Side-chain changes in a minibinder designed against a Bet v I/Major latex protein domain

The target was a Bet v I/Major latex protein domain-containing protein from Pteridaceae.

Target sequence: MAQRGVEKLEVSAEVKHPADKVWKYYAHEMHNTLPVSMSGHFTDMVYLEGEPLTVGSTFRATYHEDITHYSYIKMKWDEVDHEKHHFKCSLVDGGGLDKHFAKLTYIFTILPGSSPQSCVMHFVVEYIDREDHSLHDFIKEEIKKCIASLDSHLCDV

Starting binder sequence: MSRTTVTVTVERGGEERRATFEVEDEDALALINAVMFGAPDNLHLSEDEILEHVREFLEELRARRRR

Backbone model:
Amino acid sequence: MAQRGVEKLEVSAEVKHPADKVWKYYAHEMHNTLPVSMSGHFTDMVYLEGEPLTVGSTFRATYHEDITHYSYIKMKWDEVDHEKHHFKCSLVDGGGLDKHFAKLTYIFTILPGSSPQSCVMHFVVEYIDREDHSLHDFIKEEIKKCIASLDSHLCDV
Amino acid sequence: MSRTTVTVTVERGGEERRATFEVEDEDALALINAVMFGAPDNLHLSEDEILEHVREFLEELRARRRR
């Protein structure tokens, strides 16, 4: 039985990009978002079963070689709404699944911004934690590698 | 210098911690990407540690720009 339900990490911000452009970047161009914008963390992203951005379809992202405890994550699209600029995808294999998490889900929504040239991004990670902290200390160093590899010009699609 | 406010909220065990970060417009997506795609492996850390990682990341983005 769930104790207090799902744990959450939420990020919200207005960004100076039109909503359709941000949607293209995170939904239709995810193969560029993960391995290019997050190259210190992921080096490749491939679509697997089903048509991309279709409920039930899957994709895999491969961790950078410096991230020695994981090889990949496999994700499944649970919800996709192109009109509302919304998707939900869940971890189905790899990464911290069955090591650090019993469950992990991304939820992404784009809302109207203060002008047509901006929008509000709302990202949520929902997760169910496990009580094994043995791998957590090295993760701080992985975030620093992610910082060192980010290239902000690629976010300006 | 044009900036936006990035709000990060951590909810754990029925408790909510929230922090806001003033971020240069050109760095906003990089910060959001790092938090959302890089931080899931750090979700086992305390709320304060998670928010401190976000602050450290923003300072690294700023340091990178000064180089």
């Amino acid at each position: 039985m769930a104790q207090r339900g799902v744990e959450k990490l939420e990020v919200s911000a207005e960004v100076k990009h039109p909503a359709d452009k941000v949607w293209k970047y995170y939904a239709h161009e995810m193969h560029n978002t993960l391995p290019v914008s997050m190259s210190g963390h992921f080096t490749d992203m491939v679509y697997l079963e089903g048509e991309p951005l279709t409920v039930g379809s899957t994709f895999r992202a491969t961790y950078h070689e410096d991230i020695t405890h994981y090889s990949y994550i496999k994700m499944k699209w649970d919800e996709v709404d192109h009109e509302k600029h919304h998707f939900k995808c869940s971890l189905v294999d790899g990464g911290g699944l069955d090591k650090h998490f019993a469950k992990l889900t991304y939820i992404f929504t784009i809302l109207p911004g203060s002008s047509p040239q901006s929008c509000v991004m709302h990202f949520v990670v929902e997760y169910i934690d496990r009580e094994d902290h043995s791998l957590h200390d090295f993760i701080k160093e992985e975030i620093k590698k992610c910082i060192a590899s980010l290239d902000s010009h690629l976010c300006d699609v | 210098m044009s900036r936006t406010t990035v709000t990060v909220t951590v909810e754990r065990g029925g408790e909510e911690r929230r922090a806001t970060f003033e971020v240069e417009d050109e760095d906003a997506l990089a910060l959001i990407n790092a938090v959302m795609f890089g931080a899931p492996d750090n979700l086992h850390l305390s709320e304060d540690e998670i928010l401190e990682h976000v602050r450290e990341f923003l300072e690294e983005l700023r340091a990178r720009r000064r180089r």

All structures and binding effects described here came from computation rather than experiment.

With methionine in place of Asn33, in its first helix, the binder was predicted to hold the target less firmly. Asparagine had hydrogen-bonded to target Tyr26. Methionine lay against target Tyr26 and Met38 without that bond, and binder Phe37 lost touch with Tyr26, possibly because the longer side chain disturbed the local fit. The starting design remained the template.

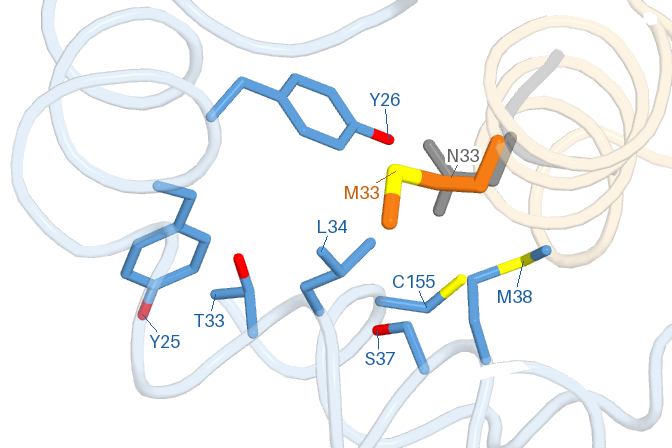
Methionine (orange) in place of Asn33 (gray), with target residues in blue, including Tyr26 and Met38. Each close-up shows one of several predicted models, with close polar atoms joined by dashes; the text goes by what most predictions agree on, which may be fewer bonds.

The candidate with valine in place of Thr9, in the first strand, was expected to bind as strongly as the template. Valine added contact with target Glu10 and kept the backbone hydrogen bond to it, which either side chain could accommodate. Threonine was retained.

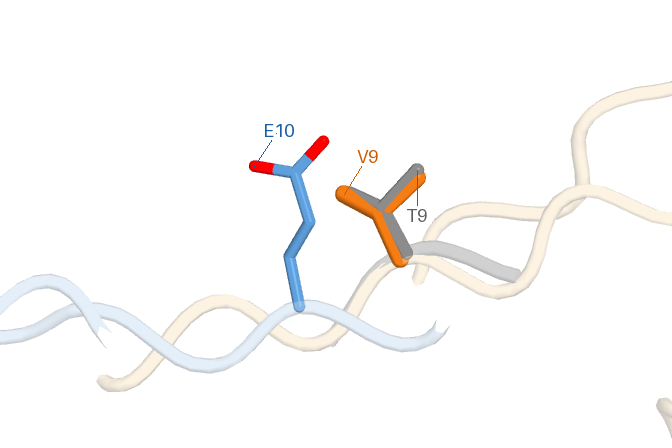
Valine in place of Thr9, beside target Glu10.

For methionine in place of Phe37, in the first helix, the computed call was no difference. The ring had rested on target Tyr26, Leu34 and Met38. Methionine gave up Tyr26, kept the others and formed a backbone hydrogen bond to target His41. The change was not adopted.

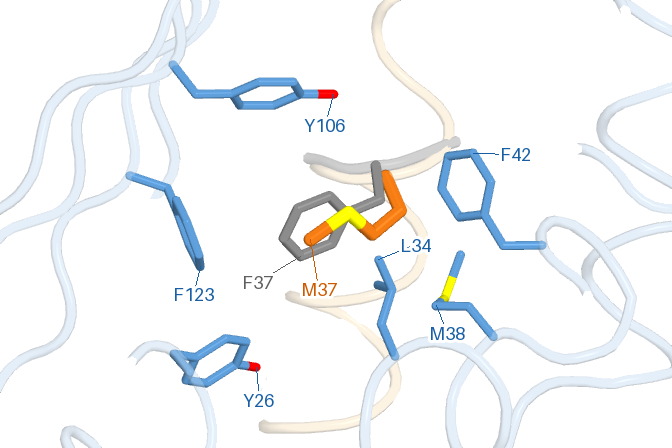
Methionine in place of Phe37, among target Tyr26, Leu34 and Met38.

Asparagine in place of Phe37 spared predicted affinity. Of the ring's partners only target Met38 remained, and binder Arg12 lost its hydrogen bond to target Tyr127. Despite its hydrophobic surroundings, this position apparently did not require an aromatic ring, although the template kept it.

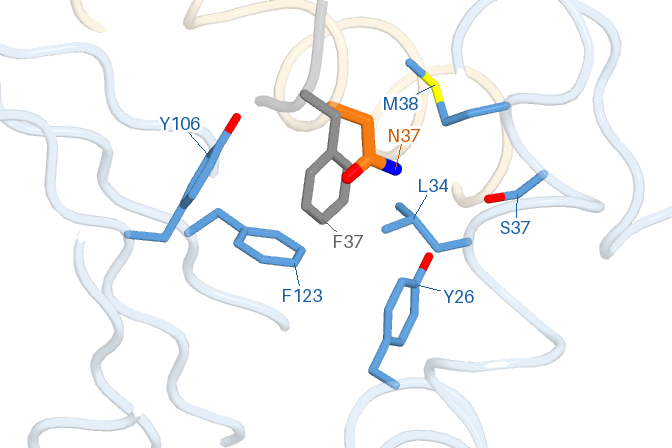
Asparagine in place of Phe37, near target Tyr26, Leu34 and Met38.

In the modelled complex, isoleucine in place of Asp41, in the first helix, was an affinity-enhancing change. Aspartate had touched target Tyr70, whereas isoleucine also reached Ile67 and Ile143. Binder Leu45 gained contact with target Ile143, while binder Pro40 left target Tyr106. Removing a charge from these largely nonpolar surroundings plausibly helped, since a carboxylate is costly to strip of water. This candidate became the template.

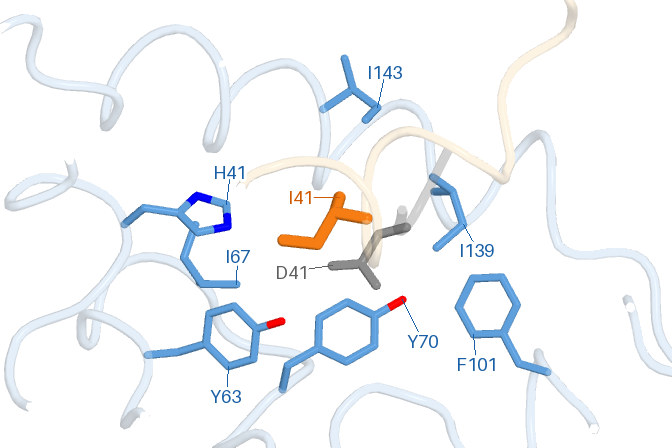
Isoleucine in place of Asp41, among target Ile67, Tyr70 and Ile143.

With valine in place of Thr4, glutamine in place of Asp27 and serine in place of Glu49, the binder was predicted to hold the target less firmly. In the first strand, Val4 traded a hydrogen bond to the backbone of target Glu14 for contact with Val15. Gln27, in the first helix, grazed target Ser152, and Ser49, in the second, lost a marginal contact with target Lys140. The salt bridge from binder Asp25 to target Lys16 also disappeared. No single change could be blamed, and none was kept.

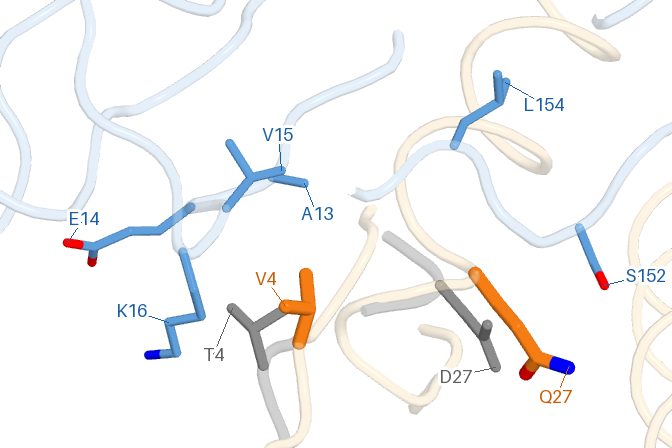
Valine in place of Thr4 and glutamine in place of Asp27, with target Glu14, Val15 and Ser152.

The candidate with proline in place of Leu29, in the first helix, was expected to bind about as strongly. Leucine had met target His17, Tyr26, Met121 and Cys155, while proline met only Val15. Proline also tends to strain helices, so the contacts did not explain this tolerance. Leucine stayed.

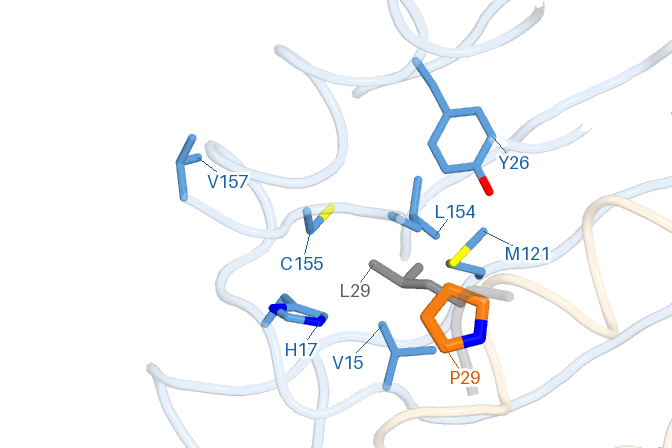
Proline in place of Leu29, near target Val15, His17 and Met121.

For valine in place of Ile41, the computed call was no difference. The shorter side chain kept target Ile143 but no longer reached Ile67 or Tyr70, suggesting that those contacts were not essential to the earlier gain. Isoleucine was retained.

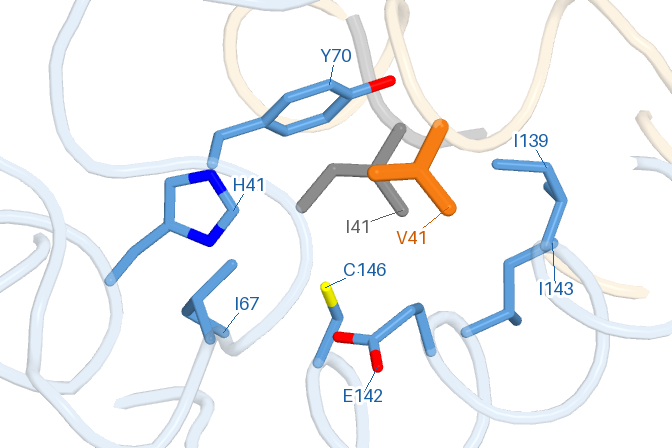
Valine in place of Ile41, with target Ile67, Tyr70 and Ile143.

Glutamine in place of Asp25, in the first helix, left predicted affinity intact. The salt bridge to target Lys16 gave way to a hydrogen bond with that residue's backbone and contact with target Val15, which may have compensated. The template was unchanged.

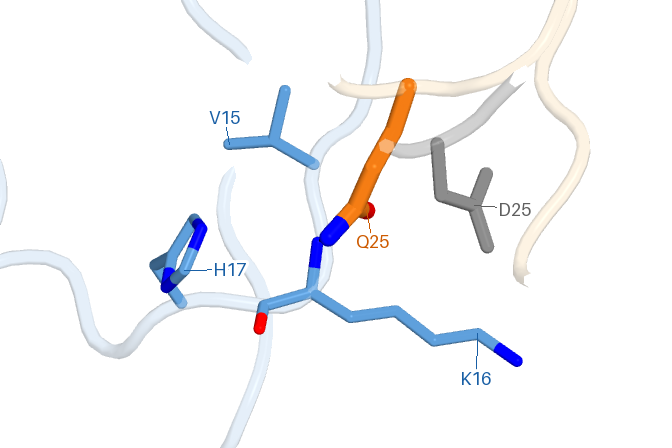
Glutamine in place of Asp25, beside target Val15 and Lys16.

In the modelled complex, threonine in place of Ile41 was an affinity-neutral change. It touched target Ile139 instead of Ile67, Tyr70 and Ile143. Because isoleucine, valine and threonine fared alike, an uncharged, beta-branched residue seemed to matter more than any particular contact. Isoleucine again stayed.

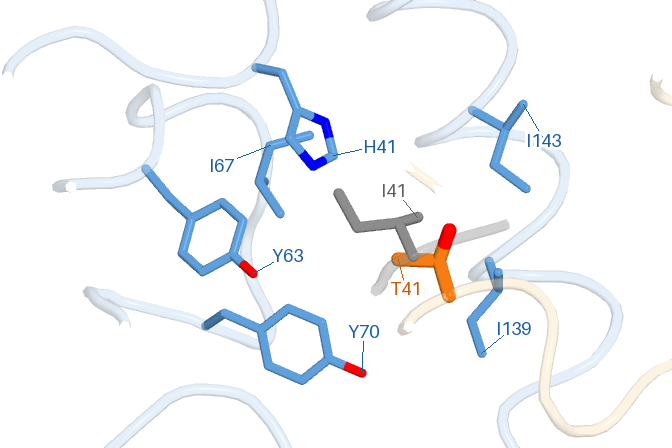
Threonine in place of Ile41, among target Ile67, Tyr70, Ile139 and Ile143.

With valine in place of Ala39, in the first helix, the binder was predicted to hold the target just as firmly. Alanine had only brushed target Leu9, Tyr106 and Val125. Valine sat more fully against Leu9 and Val125, but the extra nonpolar contact brought no evident benefit, and the change was set aside.

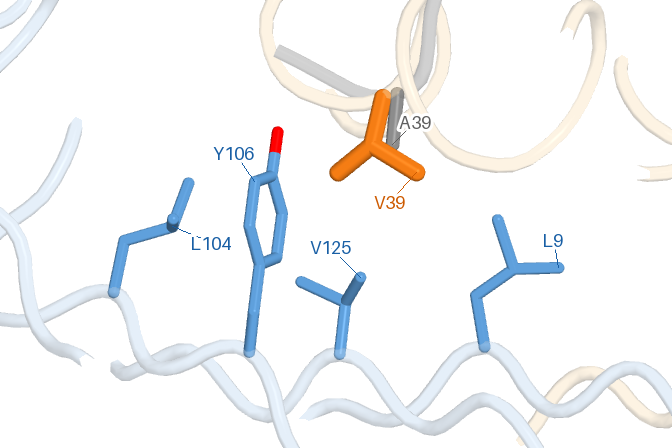
Valine in place of Ala39, near target Leu9 and Val125.

The candidate with arginine in place of Glu11, in the first strand, was expected to bind less strongly. Arginine formed a salt bridge with target Glu10, but its backbone hydrogen bond also moved there from target Lys8, and binder Asp25 lost its salt bridge to target Lys16. Altered strand pairing may have outweighed the new charge pair. Glutamate was retained.

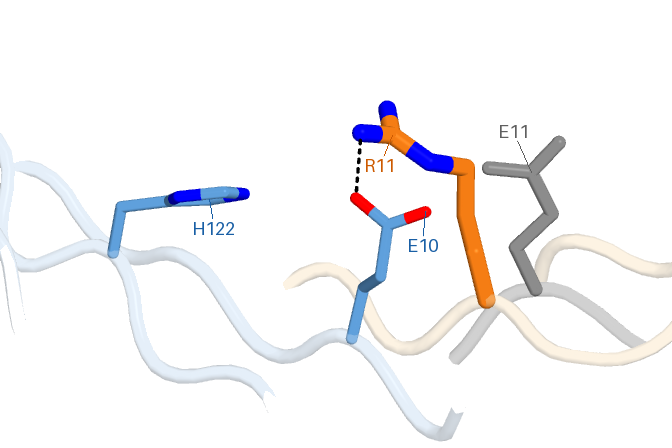
Arginine in place of Glu11, with the old binder laid onto the new pose, near target Glu10 and His122.

For isoleucine in place of Asn33, the computed call was no difference. Hydrogen bonds to target Tyr25 and Tyr26 were lost, leaving nonpolar contact with target Tyr26 and Met38, so those bonds appeared dispensable. Methionine had made similar contacts on the earlier template, and why it fared worse remained unclear. Asparagine stayed.

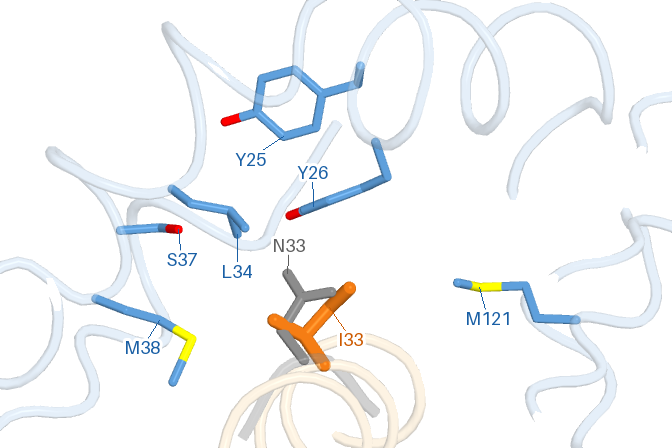
Isoleucine in place of Asn33, beside target Tyr25, Tyr26 and Met38.

Arginine in place of Glu56, in the second helix, spared predicted affinity. Glutamate had only skimmed target Ile147, and arginine found no lasting partner, consistent with a peripheral site indifferent to charge. The change was not carried forward.

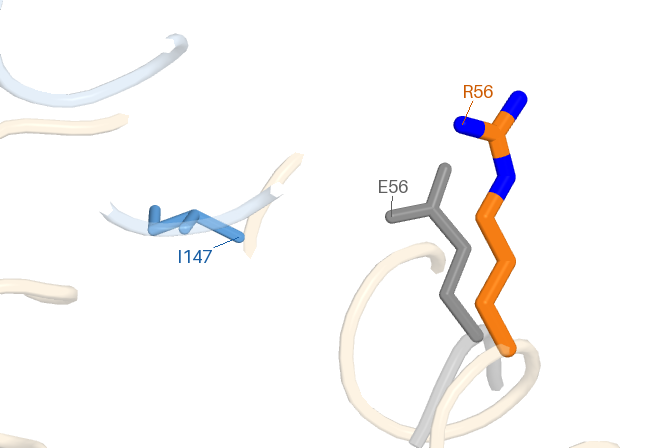
Arginine in place of Glu56, near target Ile147.

In the modelled complex, arginine in place of Asp25 was an affinity-reducing change. It still lay against target Lys16, but without the salt bridge. Since neutral glutamine had been tolerated, the likelier cause was a positive charge beside the lysine, with no replacement hydrogen bond. Aspartate was kept.

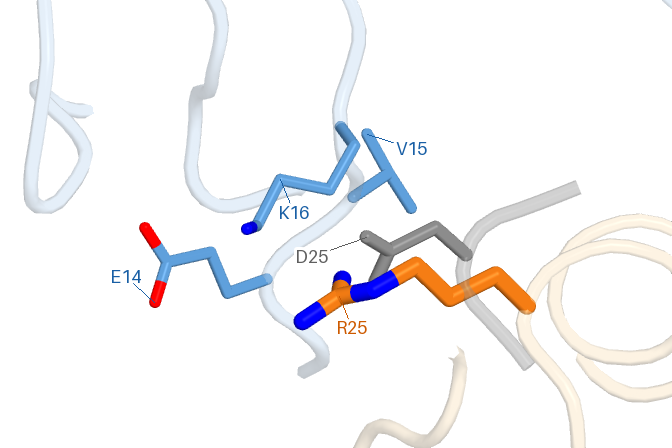
Arginine in place of Asp25, beside target Lys16.

With histidine in place of Val8, in the first strand, the binder was predicted to hold the target far less firmly. Valine had lightly touched target Leu9, Glu10 and Val11. Histidine pressed against Leu9 and Val11, while binder Val35 lost target Leu9 and binder Ile41 lost target Tyr70. The larger, polar ring may have crowded the place where strand and helix met the target together. The candidate was discarded.

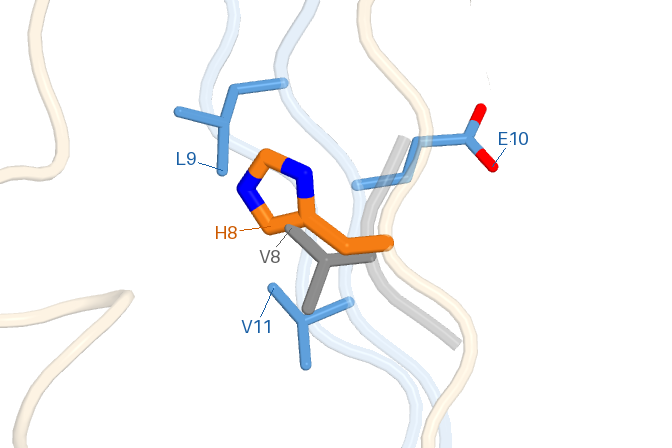
Histidine in place of Val8, against target Leu9, Glu10 and Val11.

The candidate with leucine in place of Glu26, asparagine in place of Leu29 and glutamate in place of Leu43, all in the first helix, was expected to bind far less strongly. It could not be placed reliably on the target, so its contacts were unknown. Previously, binder Glu26 had grazed target Leu154, Leu29 had met a patch including target Met121, and Leu43 had rested on target Leu9, Phe101 and Tyr127. Making both leucine sites polar may have been costly, but the effects could not be separated. The template stood.

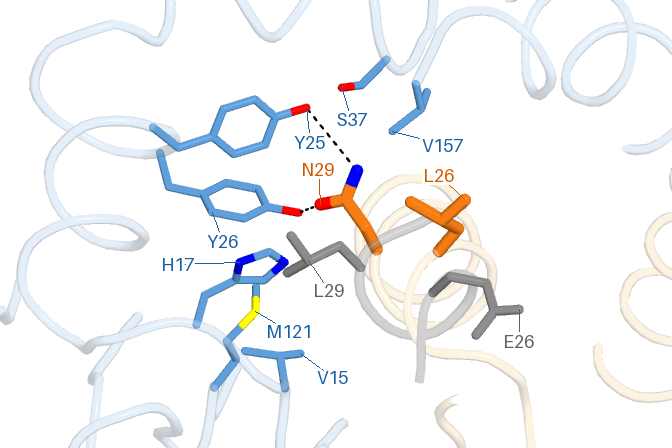
Asparagine in place of Leu29 and leucine in place of Glu26, with target His17, Tyr26 and Met121.

For leucine in place of Glu11, glutamate in place of Ala30 and methionine in place of Gly38, the computed call was better. In the strand, Leu11 preserved the backbone hydrogen bond to target Lys8 and also lay against that residue. In the first helix, Glu30 remained marginal to the interface, like the alanine before it. Where Gly38 had scarcely reached target His41, the new methionine settled against target Met38, His41 and Cys146. Filling that space was a plausible contribution, but none of these changes was tested alone. All three were kept.

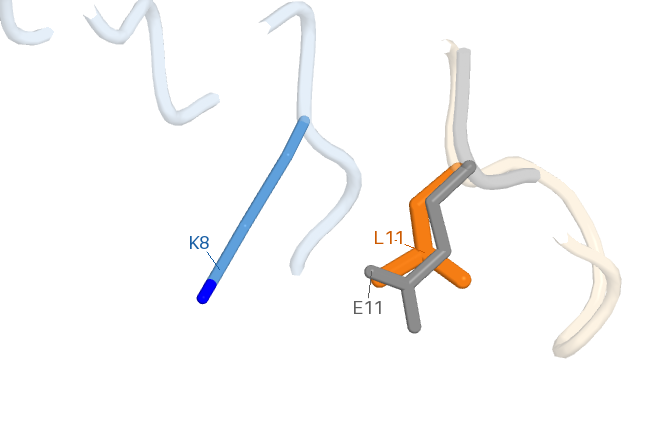
Leucine in place of Glu11, beside target Lys8.

The best design thus carried Leu11, Glu30, Met38 and Ile41. Its interface was modelled with confidence, and it was predicted to bind better than the starting design.

Final binder sequence: MSRTTVTVTVLRGGEERRATFEVEDEDALELINAVMFMAPINLHLSEDEILEHVREFLEELRARRRR

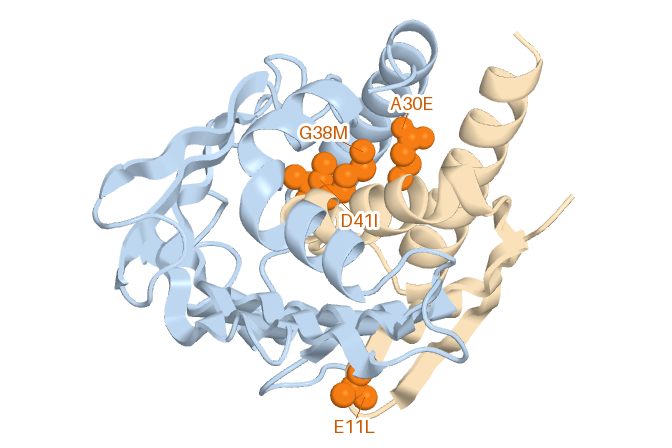
The final complex, with the target in pale blue, the binder in pale orange and side chains that differ from the start as orange spheres.

Overall, the predictions favored a binder whose strand paired through the backbone at positions 7, 9 and 11 with target Ser12, Glu10 and Lys8, with a compact valine at position 8. Alongside it, the first helix presented nonpolar Ile32, Val35 and Met36 to the target sheet around Leu9, Val11, Met121 and Phe123, although these binder positions were never varied. Position 41 was best served by an uncharged, beta-branched side chain, and methionine at 38 was favored in combination with binder Leu11 and Glu30. The second helix added contacts along the target helix from His136 to Asp151. Binder positions 9, 37, 39 and 56 tolerated the replacements tried. The predictions disfavored aspartate at 41, arginine at 25 beside target Lys16, arginine at 11, methionine at 33 and the joint change at 4, 27 and 49. The largest predicted losses came with histidine at 8 and with the combination that put leucine at 26 and polar residues at 29 and 43.